# Editing a helical minibinder against a GyrI-like protein

The surface this binder covers is rich in tyrosine and phenylalanine, with several acidic side chains among them. It spans helices, strands and loops of a GyrI-like domain-containing protein from Bacillota. Every effect on binding described here, like every structure, is computed rather than measured.

Target (possibly one domain of the protein): MEEIKAILESEEAMDDKLYAALSKKKKEISMQMMMYKNMLEQIDADMSAIRKGKSIMSYMEDIGIELVEVPKMYLLSIRKMIQEQDFPAEYGYCFEKLFKKMKEKNLTASAPPMVLFHGDEYSPFGLDTEFAVPINEYATGTRDFYPGLCLKTVVHGSYSQLSSVYAKQIEWAENEGYENCNALYEVYVTSPSEVLQESDFITEVYYPVKKILKK

Starting binder: SKKKKQKFLLTLQYGMASMAGMFQFLMELAESTDDEEEEEKIMELAEEIMAQFREMLDLAQEIYEEDDE

The binder has 69 residues and two helices, the first making most of the contacts. A script picks the edits, and each trial is compared with the reference, the best design so far. Edited residues always belong to the binder, and the residues they touch belong to the target.

## Trial 1: A20L + G21M + Q24M

In helix 1, A20 rests on target F87 and P88, G21 grazes Y91, and Q24 meets G92. The edits bring a predicted loss. No reliable pose emerges, perhaps because two small residues grow at once.

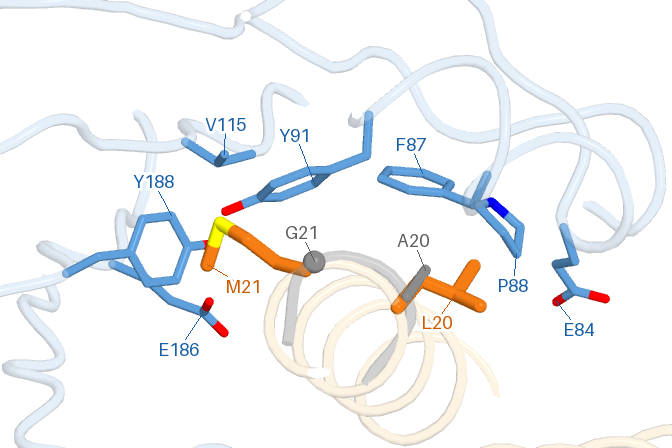
A20L + G21M overlaid on the earlier pose, with old side chains gray, new ones orange and target residues, including F87, P88 and Y91, blue. The close-ups each come from a single predicted structure, whose polar contacts are dashed; the discussion ignores those that don't recur across predictions.

## Trial 2: T11V + A20I + L45Y

T11 lies against target Y166 and A167, and A20 against F87 and P88, while L45 in helix 2 has no lasting partner. This variant underperforms in silico. Its placement is uncertain, so contacts cannot identify the cause.

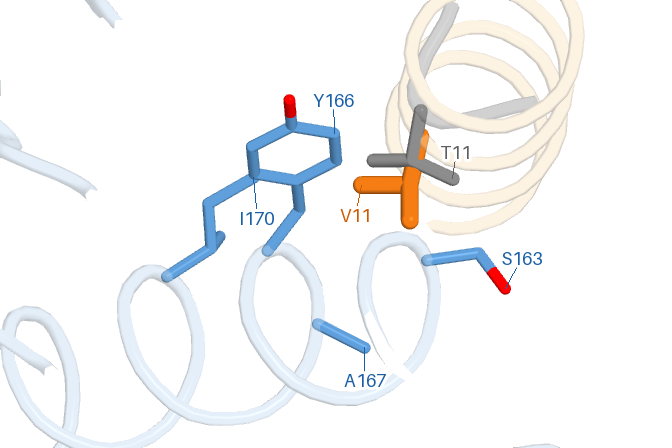
T11V beside target Y166 and A167.

## Trial 3: E48D

E48, in helix 2, makes no consistent target contact. Shortening it is predicted to be harmless but no improvement, so the reference stands. The pose shifts, yet D48 also lacks a partner, which probably explains the tie.

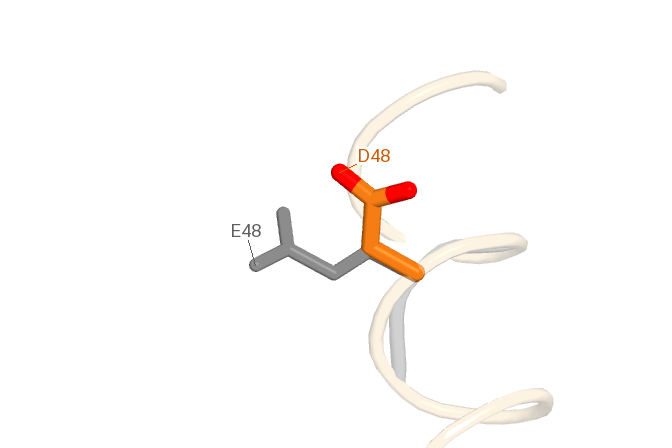
E48D, with no target residue near enough to draw.

## Trial 4: T11L + Y14V + G21E

T11 touches target Y166 and A167, and G21 skims Y91. Y14 nestles among F117, L127, Y166 and L184 and hydrogen-bonds to the G119 backbone. The variant is predicted to bind more weakly and has no dependable pose. Valine lacks tyrosine's ring and hydroxyl, a plausible cost that this trial does not isolate.

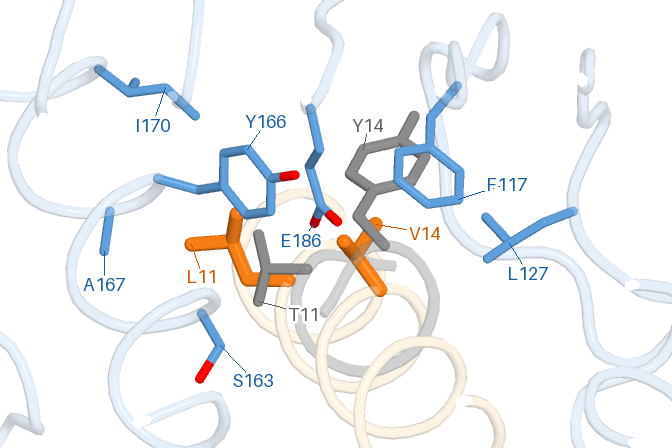
Y14V + T11L among target F117, L127, Y166 and A167.

## Trial 5: G15Q

G15, midway along helix 1, only brushes target S163 and Y166. Glutamine gives a predicted gain and enters the reference. In a shifted pose, Q15 lies against L162 and S163 and hydrogen-bonds to the S163 side chain and the Y159 and S163 backbones. Its amide likely satisfies polar groups that glycine cannot reach.

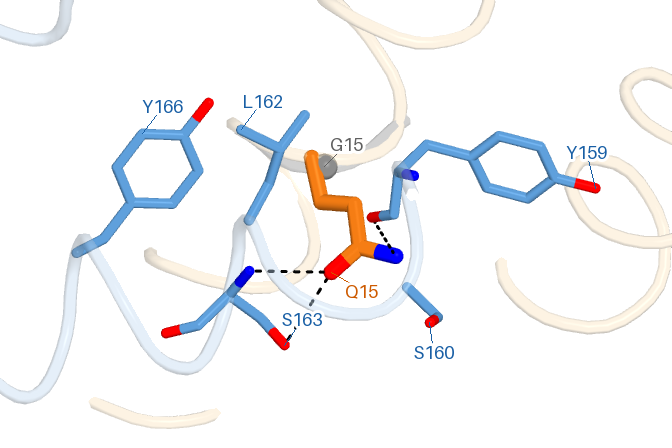
G15Q near target Y159, L162 and S163.

## Trial 6: K7E + L10F + Q15H

K7 forms a salt bridge with target E174, L10 leans on the D120–Y122 loop, and Q15 bonds to Y159 and S163. The combination is inferior by the score. F10 touches more residues, but E7 loses the bridge, H15 loses the backbone bonds, and binder Y14 lets go of G119. These polar losses may outweigh the extra packing.

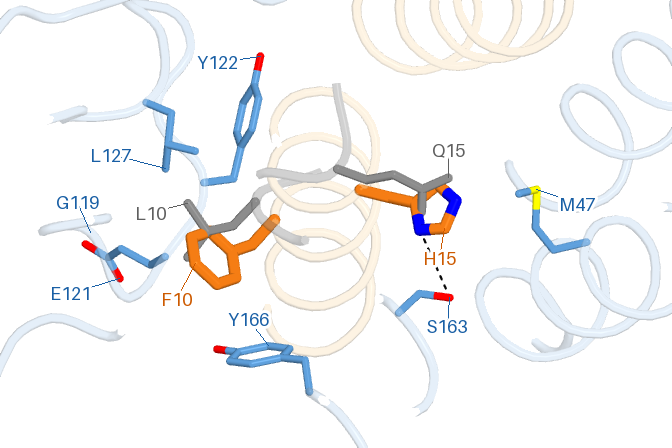
L10F + Q15H with target E121, Y122, S163 and Y166.

## Trial 7: G21N

G21 has only a glancing contact with target Y91. Asparagine is predicted to be harmful in this reference. N21 settles against Y91, but the binder moves, parting its M19 from target Y159 and its M22 from F201. The cost may lie in that rearrangement.

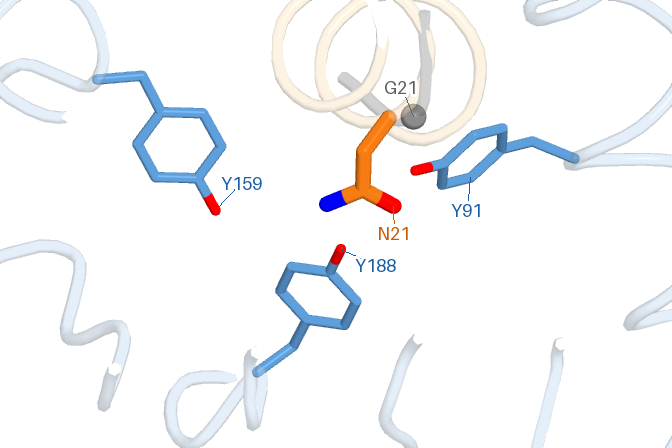
G21N beside target Y91, Y159 and Y188.

## Trial 8: F8L

F8, early in helix 1, sits on target M31 and M35. The smaller leucine produces a predicted loss. L8 meets I50 instead, and the shifted binder gives up contacts with Y159, F201 and Y91. Methionines pack well around aromatic rings, so F8 may help position the helix.

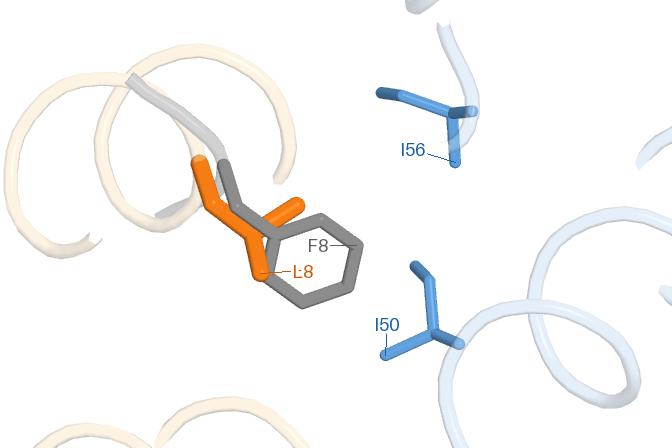
F8L near target I50 and I56.

## Trial 9: L10I + M22Q + L57R

L10 touches the target's D120–Y122 loop, M22 meets Y159 and F201, and L57 in helix 2 meets E84 and Q85. The trio outperforms in silico and is carried forward. I10 keeps D120 and E121, Q22 touches Y36, M39 and Y159, and R57 rests on E84. Arginine's charge may suit that acid, though no salt bridge appears and no edit can be credited alone.

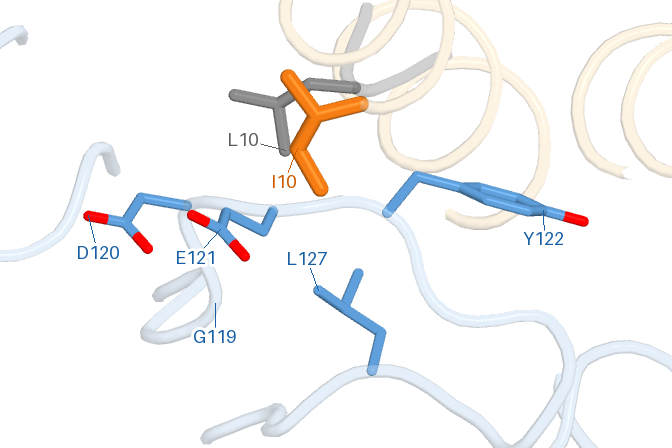
L10I against target D120, E121 and Y122.

## Trial 10: Q13M + A20Q + E38Q

Q13 hydrogen-bonds to target E84 and the S123 backbone, A20 touches F87, P88 and Y91, and E38 in helix 2 touches K26. The predicted loss is large, with no trustworthy pose. Methionine cannot replace Q13's hydrogen bonds, and Q20 may crowd its neighbours.

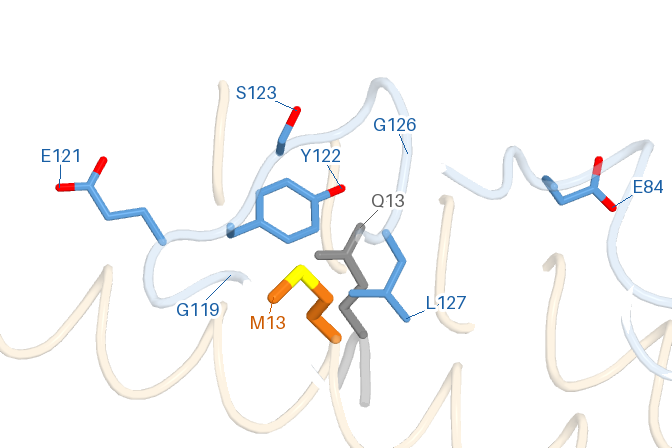
Q13M among target E84, Y122, S123 and L127.

## Trial 11: A20F

The methyl group of A20 faces target F87, P88 and Y91. With phenylalanine, the binder is predicted to bind more weakly. F20 keeps those partners, but binder F23 loses P88 and binder F53 loses F87. The ring probably displaces packing that alanine leaves room for.

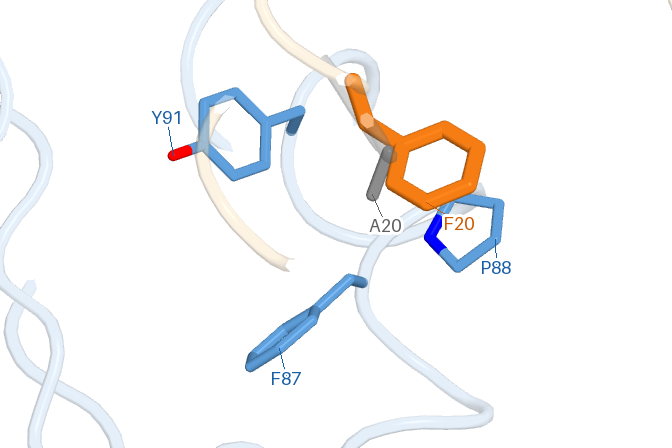
A20F facing target F87, P88 and Y91.

## Trial 12: Y14E + E38K + R57K

Y14 contacts target F117, L127 and Y166 and bonds to G119, while E38 touches K26 and R57 touches E84. Together the edits are predicted to be harmful. K57 retains E84, K38 grazes L196, and E14 loses the G119 bond. A charge in largely nonpolar surroundings is a likely contributor.

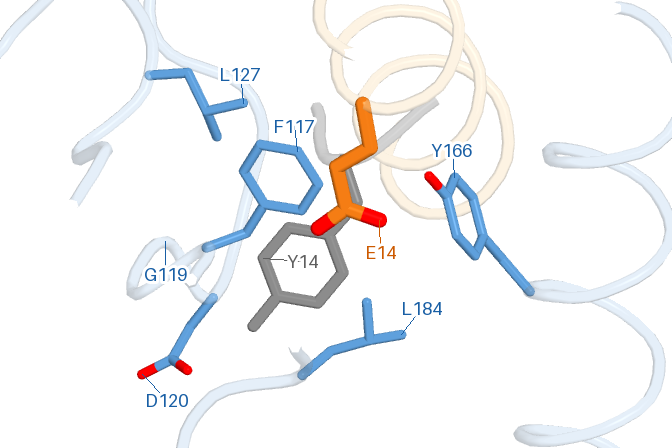
Y14E among target F117, G119, L127 and Y166.

## Trial 13: E48Q

E48 now brushes target L40. Removing its charge leaves the prediction essentially level, and the edit is not kept. Q48 makes the same faint contact, suggesting that this position matters little.

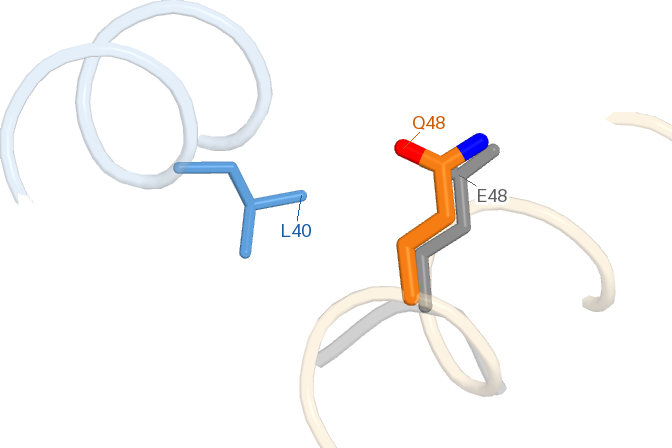
E48Q next to target L40.

## Trial 14: I10N

I10 rests on target D120 and E121. Asparagine underperforms in silico. N10 keeps both partners, while the backbone of binder A17 loses a hydrogen bond to target Y91. Isoleucine may fit the loop's nonpolar atoms better, but the contacts offer no clear explanation.

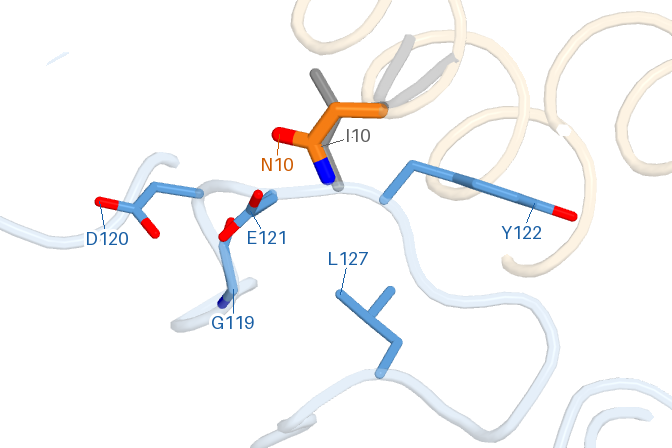
I10N beside target D120 and E121.

## Trial 15: L9Y + L12Y + E38Y

L9 lies on target Y122, L12 skims I50, and E38 touches K26. The three tyrosines are far inferior by the score, and the binder cannot be placed with confidence. Added bulk is a possible cause, though where it matters is unclear.

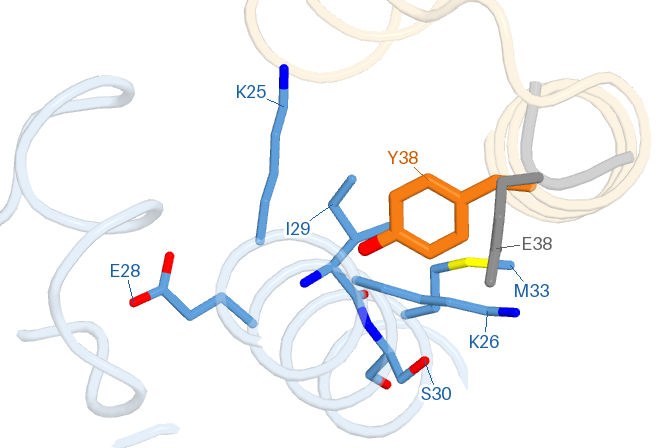
E38Y overlaid on the earlier pose, near target K26, I29 and S30.

## Trial 16: L26Y

L26, late in helix 1, contacts target Y36. Tyrosine is predicted to be helpful and joins the reference. As the pose shifts, Y26 meets F201, and binder Q15 gains a hydrogen bond to the target's S160 backbone. Both the aromatic pairing and the new bond may contribute.

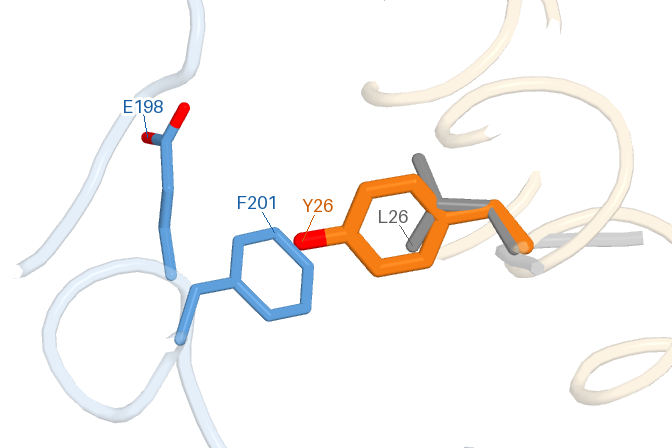
L26Y with target E198 and F201.

## Trial 17: Q6R + I10M + E69D

Q6 hydrogen-bonds to the backbone of target Y122, I10 touches D120 and E121, and the terminal E69 forms a salt bridge with K24. The result is a predicted loss. M10 holds its partners, but R6 merely grazes Y122 and D69 loses the bridge, so the missing polar links are plausible causes.

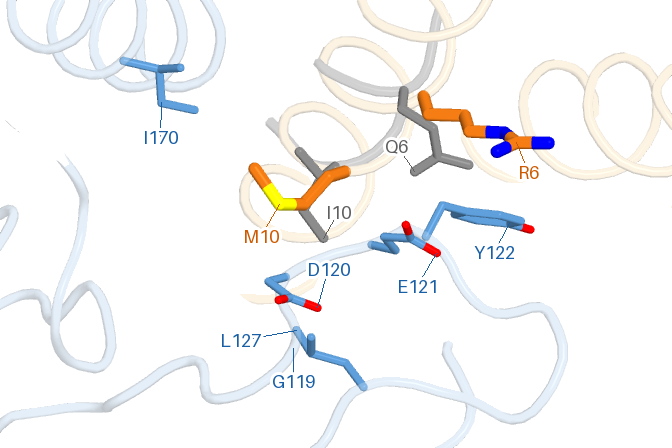
I10M + Q6R along target D120, E121 and Y122.

## Trial 18: L12H + G21N + E38Q

L12 lightly touches target S163, G21 brushes Y91, and E38 has no regular partner. This variant is predicted to bind more tightly and becomes the reference. H12 meets M34 and hydrogen-bonds to target N38 and S163, N21 lies against Y91 and Y188, and binder Q38 grazes L196. The histidine's bonds may help, but the edits are not separated. G21N is unfavourable alone in trial 7, so either its setting now suits it or its companions offset it.

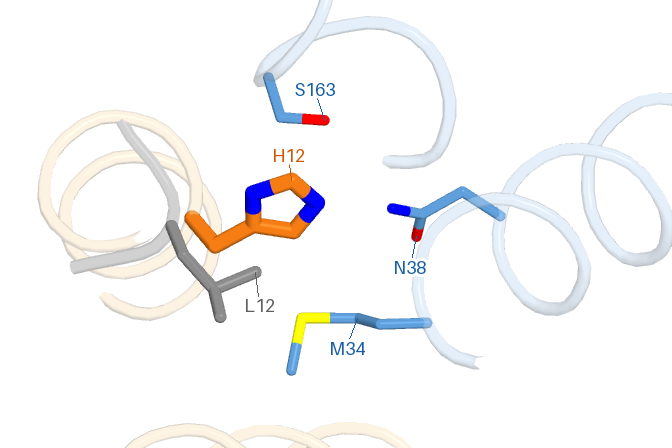
L12H among target M34, N38 and S163.

## The resulting design

The best design carries L10I + L12H + G15Q + G21N + M22Q + L26Y + E38Q + L57R and is far superior to the start by the score.

Final binder: SKKKKQKFLITHQYQMASMANQFQFYMELAESTDDEEQEEKIMELAEEIMAQFREMRDLAQEIYEEDDE

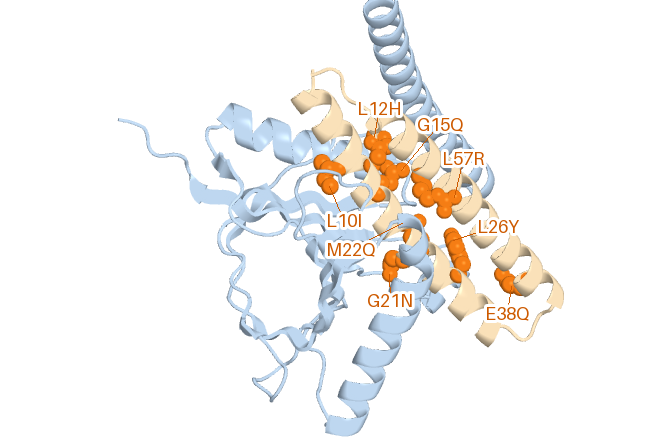
The final complex, with the target pale blue, the binder pale orange and side chains that differ from the start as orange spheres.

## What this target wants

The predictions favor an interface carried by helix 1, with aromatic side chains on nonpolar patches: binder F8 on target M31, M34 and M35, Y14 among F117, L127 and Y166, and Y26 on F201. Single edits support positions 8 and 26, while the case for Y14 rests on combined edits. Helix 2 adds packing through F53, R57 and Y64.

Between the rings, the predictions favor side chains that form hydrogen bonds. Binder Q15, reaching target S163, has the clearest support. H12, bonded to N38 and S163, and Q13, bonded to E84, fit the same pattern.

Binder position 10 appears to suit a branched nonpolar residue despite its acidic partners, and position 20 does best as alanine, since every variant with something larger there fares worse. The predictions argue against shrinking F8, replacing Y14 with a small or charged residue, and giving up hydrogen bonds to the target's backbone.